The target is the archaeal signal recognition particle 54 kDa protein, or possibly one domain of it.

Target sequence: MVKDDQLEQQEERMERWRYVIQSMTKEEKADPDIINASRVKRIARGSGWPEHEVKELLKAYKNSKTMMKASKGRQLQGMLRKMGL

Starting binder sequence: SKEDKARILSLLKEIVRILYYAIDTKDEEEIRRVKREVSSKLSEIRSLLKKEGDDDEDVLSGLSAVYDLVQENNFKVASKLAYAALVNRQVKYN

In silico complex, binder last:
Amino acid sequence: MVKDDQLEQQEERMERWRYVIQSMTKEEKADPDIINASRVKRIARGSGWPEHEVKELLKAYKNSKTMMKASKGRQLQGMLRKMGL
Amino acid sequence: SKEDKARILSLLKEIVRILYYAIDTKDEEEIRRVKREVSSKLSEIRSLLKKEGDDDEDVLSGLSAVYDLVQENNFKVASKLAYAALVNRQVKYN
């Protein structure tokens, strides 16, 4: 099923992301906005994964932080519900 | 502990999977089962977070919002928010 393939691919990516995360500094984990192209290259080299995997993790992490913060606000939580309808 | 953190991540993965497969369901028995299973797993996650001293306000708020969305049968948005919590804790614990 198409749903099974997508979820399985996400789970496999999460396993690869463990190595990428282990190559990030504490400062980079706290504030991913400081991660420029030079830092992406260092993280990729340290993790053994290509730069596009690092970029995909950073995108997902930044989105996760935004969504978690948004869950606190009543208006934004209401907006999330409307978008899910 | 490492085991507790691994359990938290595993429970979040299960929640994401359960909610993802339930997005379009109209079966009331399946809806009730999803609500029971997700609520039970969220309760265990909260207990483990407390045990680990992990009191991240954004994460706790996000888990509360997942619960609320599940009670509203909004499994699509709940799944997305549960996935956000999973990514967040994955980065924190690794």

All structures and binding changes here come from a model that evaluates predicted interfaces, and none is measured.

## Round 1: positions 20 and 72

Mutating the binder's tyrosine 20 to aspartate and glutamate 72 to tyrosine leaves computed binding about level with the starting design, which remains the reference. Tyr20, in helix 1, lies against target Lys3 and hydrogen bonds to Gln6, whereas the short Asp20 holds no lasting contact. Neither does position 72, before or after. Binder Tyr21 also loses target Asp4 and Leu7, but a new salt bridge from binder Lys13 to target Glu11 may compensate.

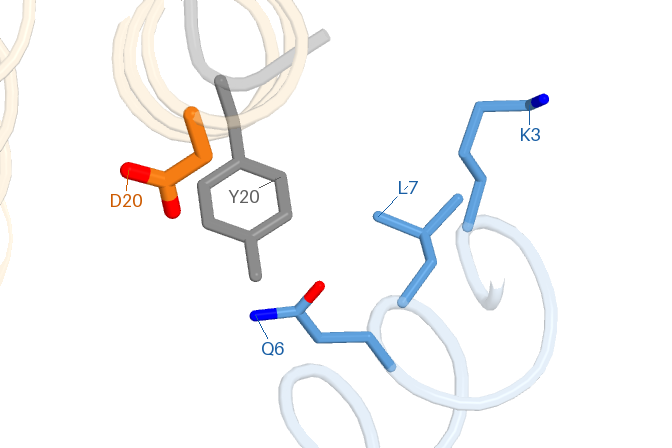
Binder tyrosine 20 to aspartate near target Lys3, Gln6 and Leu7, with the old side chain gray, the new one orange and target residues blue. In every panel, a dashed line is a polar contact in that particular model; a bond that most other predictions lack is treated as absent in the text.

## Round 2: positions 17 and 74

Arginine 17 to glutamate with asparagine 74 to glutamate makes no real difference to the prediction, so neither is kept. In helix 1, Glu17 retains the arginine's packing on target Leu7. It gains a salt bridge with target Lys3 but sits near the like-charged Glu11, and these effects plausibly cancel. Binder Glu74, in a loop, only brushes target Arg81.

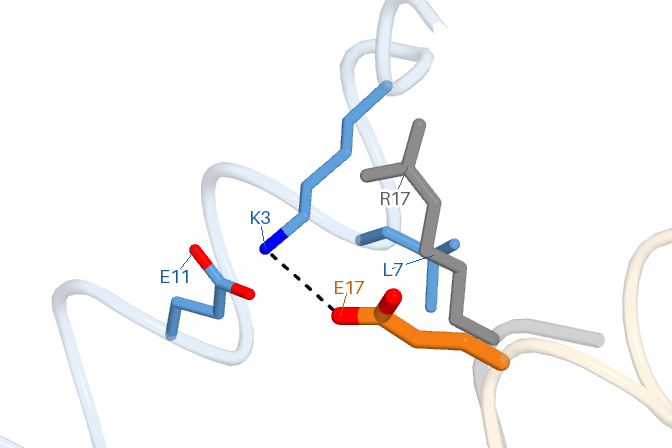
Binder arginine 17 to glutamate, with target Lys3, Leu7 and Glu11.

## Round 3: positions 58 and 90

With aspartate 58 to glutamate and glutamine 90 to isoleucine, computed binding goes down, and the reference stands. Both new side chains keep their packing, Glu58 on target Met68 and Ile90 on target Met14. However, the longer acid at 58 loses the salt bridge to target Lys72, as does its helix 3 neighbor Glu57. Isoleucine, in helix 4, cannot make Gln90's hydrogen bond to the Met14 backbone. The lost polar contacts probably matter, though the two mutations cannot be separated.

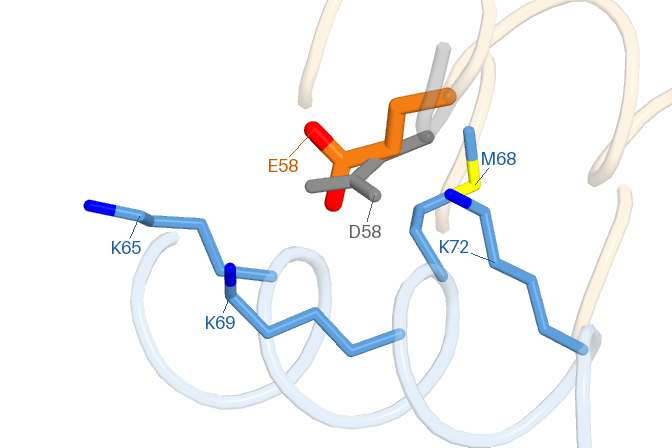
Binder aspartate 58 to glutamate, with target Lys65, Met68, Lys69 and Lys72.

## Round 4: positions 68 and 87

Aspartate 68 to leucine plus valine 87 to glutamine comes out far behind in the prediction and is dropped. The model finds no reliable binding arrangement, so there are no new contacts to compare. In the reference, binder Asp68 has no consistent partner, while Val87 in helix 4 nestles against target Ala60, Tyr61 and Ser64. Burying a polar amide there could be costly, but Leu68 may contribute too.

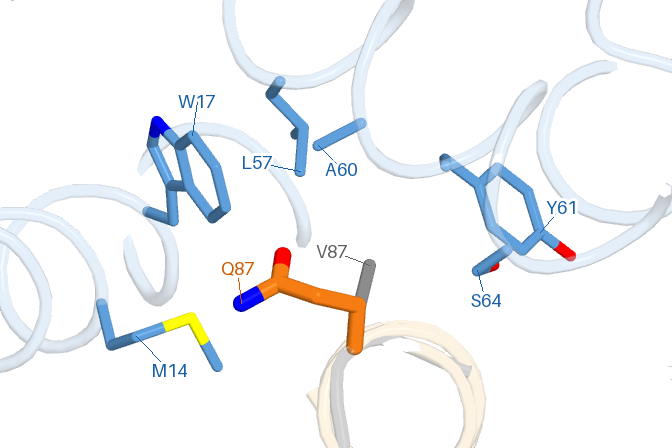
Binder valine 87 to glutamine, overlaid on the reference pose, with target Met14, Trp17, Leu57, Ala60, Tyr61 and Ser64.

## Round 5: positions 83 and 87

Tyrosine 83 to phenylalanine and valine 87 to phenylalanine give a design that is inferior by the score, and it is set aside. In helix 4, Phe83 keeps target Gln10 and adds Met14, while Phe87 extends beyond the valine's partners to Met14 and Trp17. Elsewhere, contacts from binder Tyr20, Tyr21 and Asp58 disappear. One reading is that the larger ring at 87 shifts the binder, gaining local packing at the expense of the overall fit.

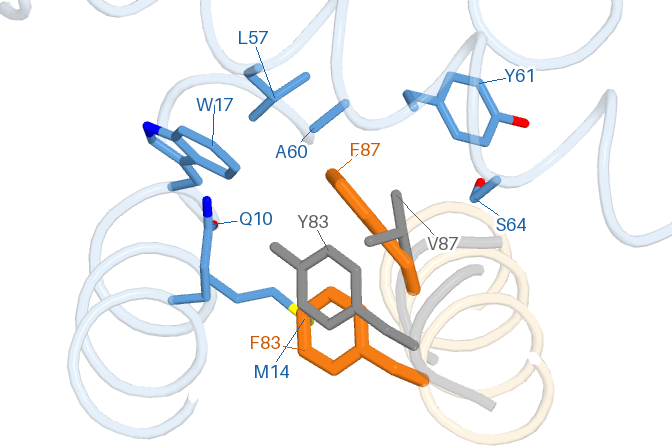
Binder valine 87 and tyrosine 83 to phenylalanine, with target Gln10, Met14, Trp17, Ala60, Tyr61 and Ser64.

## Round 6: positions 72 and 81

Computed binding goes down for glutamate 72 to aspartate with leucine 81 to glutamate, leaving the reference unchanged. Position 72 makes no lasting contact either way. Leu81, in helix 4, rests on target Met67 and Ser71. Glu81 still touches Met67 and hydrogen bonds to Ser71, but binder Ser61 and Gly62 lose hydrogen bonds to that same serine. The carboxylate may be competing with them while placing a charge against a hydrophobic methionine.

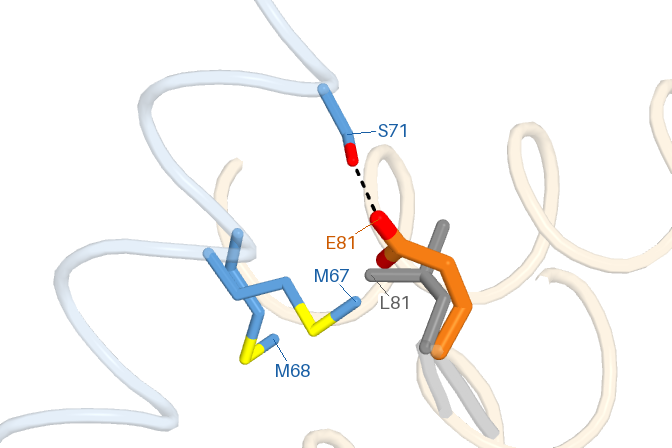
Binder leucine 81 to glutamate, with target Met67, Met68 and Ser71.

## Round 7: positions 16 and 85

Valine 16 to methionine together with alanine 85 to lysine is far inferior by the score and goes no further. Met16 gains a contact from helix 1 to target Leu7, and Lys85 in helix 4 only grazes target Met68, as the alanine does. Meanwhile, binder Asp58 and Val59 come away from Met68, and Glu57 loses its salt bridge to target Lys72. A long, charged residue at 85 might unsettle helix 3, but the contacts do not fully explain so large a drop.

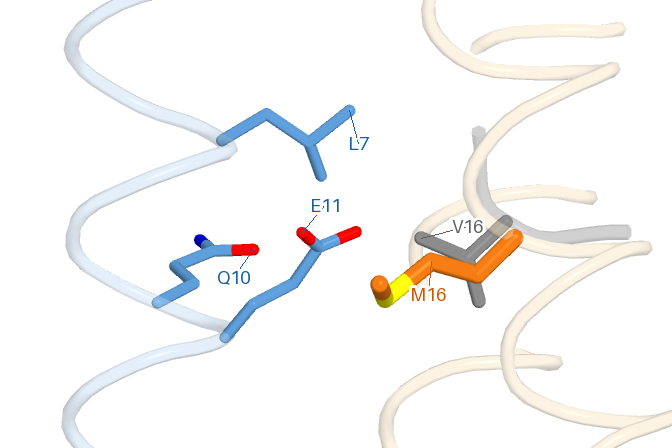
Binder valine 16 to methionine, with target Leu7, Gln10 and Glu11.

## Round 8: positions 77 and 88

Valine 77 to glycine and asparagine 88 to valine, both in helix 4, come out ahead in the prediction, and this design becomes the reference. Asn88 only skims target Tyr61, Ser64 and Lys65, whereas Val88 packs against them, offering a nonpolar surface to the ring and the lysine's hydrocarbon stem. Gly77 gives up the valine's contact with target Leu80, but binder Leu69 takes it over and Lys76 meets target Leu85. Closer packing at either site could account for the gain.

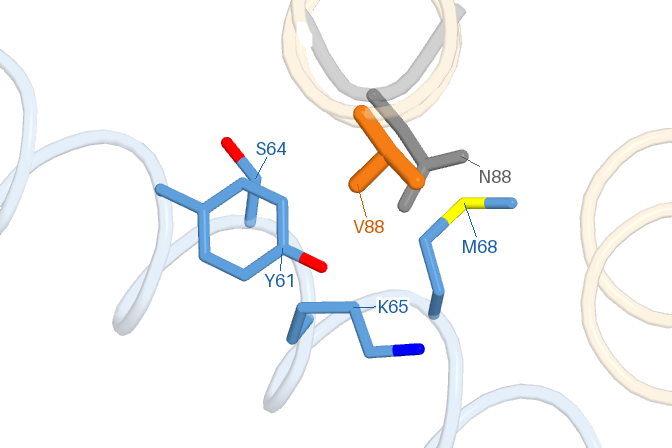
Binder asparagine 88 to valine, with target Tyr61, Ser64, Lys65 and Met68.

## Round 9: positions 80 and 94

Computed binding goes up with lysine 80 to valine and asparagine 94 to threonine, and both are carried into the new reference. In helix 4, Val80 keeps the lysine's contact with target Leu85 and adds Met67, hydrophobic partners that should suit an uncharged side chain. At the binder's C-terminus, Thr94 retains target Ile21 and a backbone hydrogen bond to Lys29, and also reaches Gln22. Together these seem to outweigh the loss of binder Gln90's hydrogen bond to target Met14.

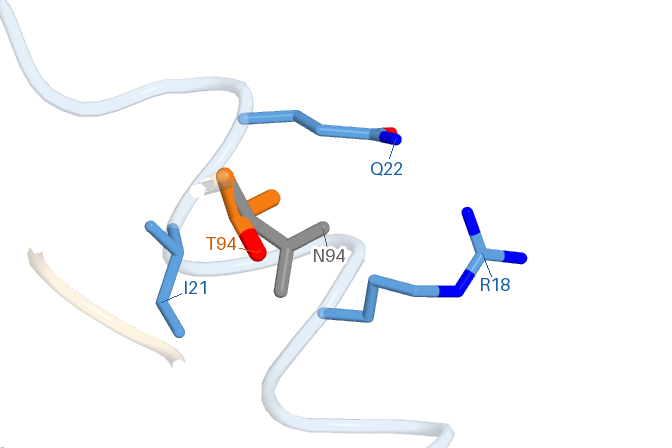
Binder asparagine 94 to threonine, with target Arg18, Ile21 and Gln22.

## Round 10: positions 20 and 84

Tyrosine 20 to glutamate with alanine 84 to methionine is on a par with the reference by the score, and is not adopted. Tyr20 by now lies on target Lys3 and Leu7 and hydrogen bonds to the Lys3 backbone. Glu20 keeps Leu7 and bonds to Lys3 through its own backbone. In helix 4, Met84 touches target Ser64 and Met67 just as the alanine does, so its extra length finds no new partner.

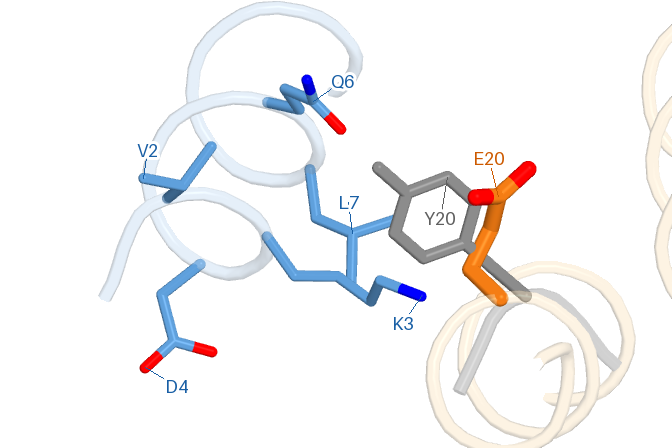
Binder tyrosine 20 to glutamate, with target Lys3, Asp4, Gln6 and Leu7.

## Round 11: positions 20 and 90

The prediction hardly moves for tyrosine 20 to phenylalanine and glutamine 90 to histidine, so the reference stays. Lacking the hydroxyl, Phe20 drops the hydrogen bond but covers target Lys3, Gln6 and Leu7. His90 keeps the glutamine's packing on target Met14 and Ile21, adds Arg18 and restores the bond to the Met14 backbone. Lost salt bridges, from binder Arg17 to target Glu11 and binder Asp24 to target Lys3, may offset this.

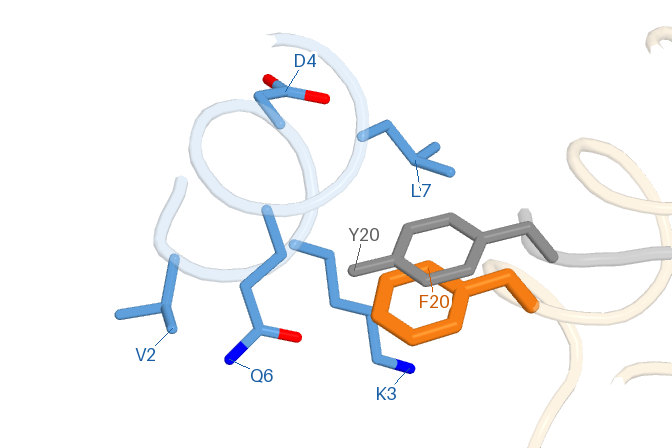
Binder tyrosine 20 to phenylalanine, with target Lys3, Asp4, Gln6 and Leu7.

## Round 12: positions 20 and 58

Pairing tyrosine 20 to phenylalanine with aspartate 58 to isoleucine leaves computed binding essentially unchanged, and neither is retained. Phe20 behaves as in round 11. Ile58 keeps the aspartate's contact with target Lys69 and trades the Lys72 salt bridge for packing on Met68. Binder Glu57 now pairs with Lys72, which suggests that either acid can serve this lysine. In round 3, neither does.

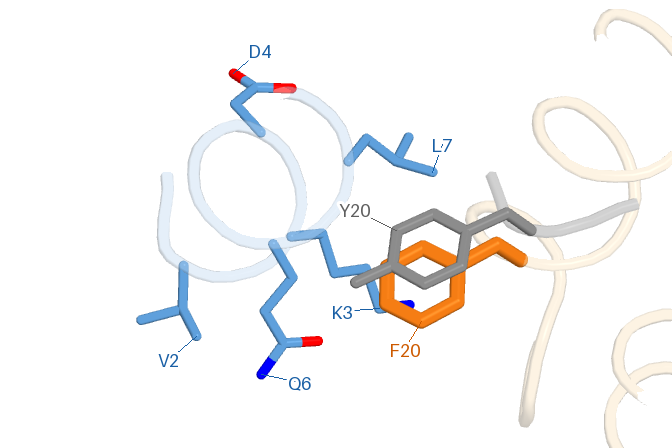
Binder tyrosine 20 to phenylalanine in this variant, beside target Lys3, Gln6 and Leu7.

## Round 13: positions 87 and 88

Valine 87 to tyrosine and valine 88 to tryptophan come out behind in the prediction, so both valines stay. Tyr87 spreads from target Tyr61 and Ser64 to Met14, Trp17 and Ala60, and hydrogen bonds to the Leu57 backbone. Trp88 keeps target Tyr61 and Lys65 but exchanges Ser64 for Met68. Farther away, binder Val59 loses Met68 and Asp24 loses its salt bridge. As in round 5, added bulk here may disturb how the binder sits.

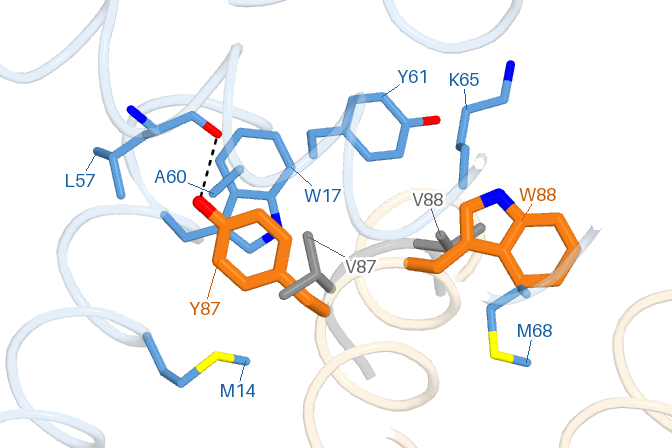
Binder valine 87 to tyrosine and valine 88 to tryptophan, with target Met14, Trp17, Leu57, Tyr61, Lys65 and Met68.

## Round 14: positions 17 and 72

Arginine 17 to lysine plus glutamate 72 to lysine roughly ties with the reference in the prediction and is not kept. Lys17 still leans on target Leu7 but lacks the arginine's salt bridge to Glu11, which therefore looks dispensable. Binder Glu72 only grazes target Gln77, and the lysine replacing it has no regular partner.

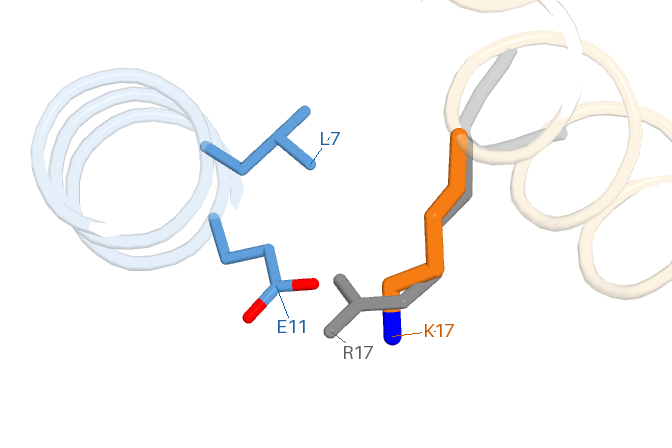
Binder arginine 17 to lysine, with target Leu7 and Glu11.

## Round 15: positions 24 and 72

Computed binding holds steady with aspartate 24 to glutamate and glutamate 72 to glutamine, and the reference is retained. The loop residue Asp24 forms a salt bridge with target Lys3, which the longer Glu24 scarcely reaches. Gln72 brushes target Gln77 much as the glutamate does. The bridge probably contributes little, as is common for ion pairs near a chain end.

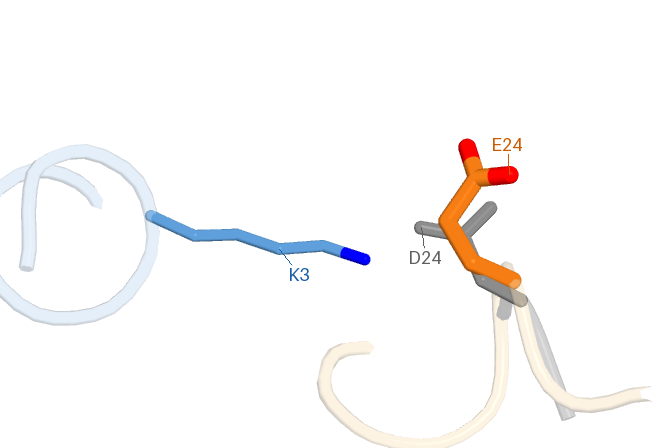
Binder aspartate 24 to glutamate, with target Lys3.

## Round 16: positions 81 and 88

Leucine 81 to tyrosine with valine 88 to glutamate is neither superior nor inferior by the score, so the reference holds. Where Leu81 touches just target Met67, Tyr81 also packs on Ser71, Leu76 and Met79 and hydrogen bonds to the backbone of Met67 and Ala70. Glu88 leaves target Tyr61, Ser64 and Lys65 for Met68. A gain at 81 may be masking a loss at 88, but neither is tested alone.

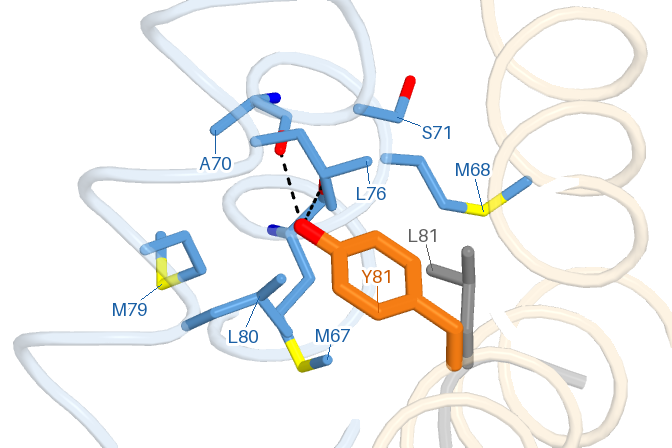
Binder leucine 81 to tyrosine, with target Met67, Ser71, Leu76 and Met79.

## The resulting design

The best design is the one from round 9, combining valine 77 to glycine, lysine 80 to valine, asparagine 88 to valine and asparagine 94 to threonine. It comes out far ahead of the start in the prediction, with a confidently modelled interface.

Final binder sequence: SKEDKARILSLLKEIVRILYYAIDTKDEEEIRRVKREVSSKLSEIRSLLKKEGDDDEDVLSGLSAVYDLVQENNFKGASVLAYAALVVRQVKYT

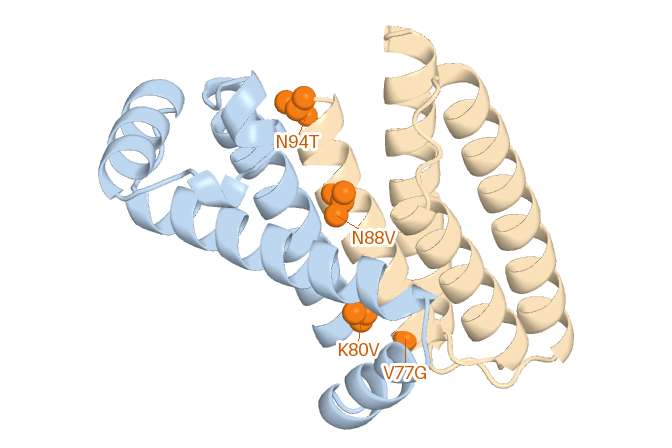
The final complex, with the target pale blue, the binder pale orange and side chains that differ from the start as orange spheres.

## What the predictions favor

Binder helix 4 carries much of the interface, and the predictions favor compact nonpolar side chains along it: Val87 and Val88 against target Tyr61 and Ser64, and Val80 against Met67 and Leu85. Gly77 and Thr94 accompany the gains, though each shares the credit with a valine. Position 81 suits leucine, or possibly tyrosine, beside target Met67.

Helix 3 supplies a polar anchor. The favored arrangement keeps an acid at binder position 57 or 58 paired with target Lys72, and Ser61 and Gly62 hydrogen bonded to target Ser71. Helix 1 is more forgiving, with positions 17 and 20 accepting varied side chains near target Lys3 and Leu7.

On the evidence of paired mutations, the changes to avoid are glutamine or an aromatic ring at binder position 87, glutamate at 81, and the combinations of Met16 with Lys85 and Glu58 with Ile90. Extra local contacts do not raise computed binding by themselves, so check that the rest of the interface stays in place.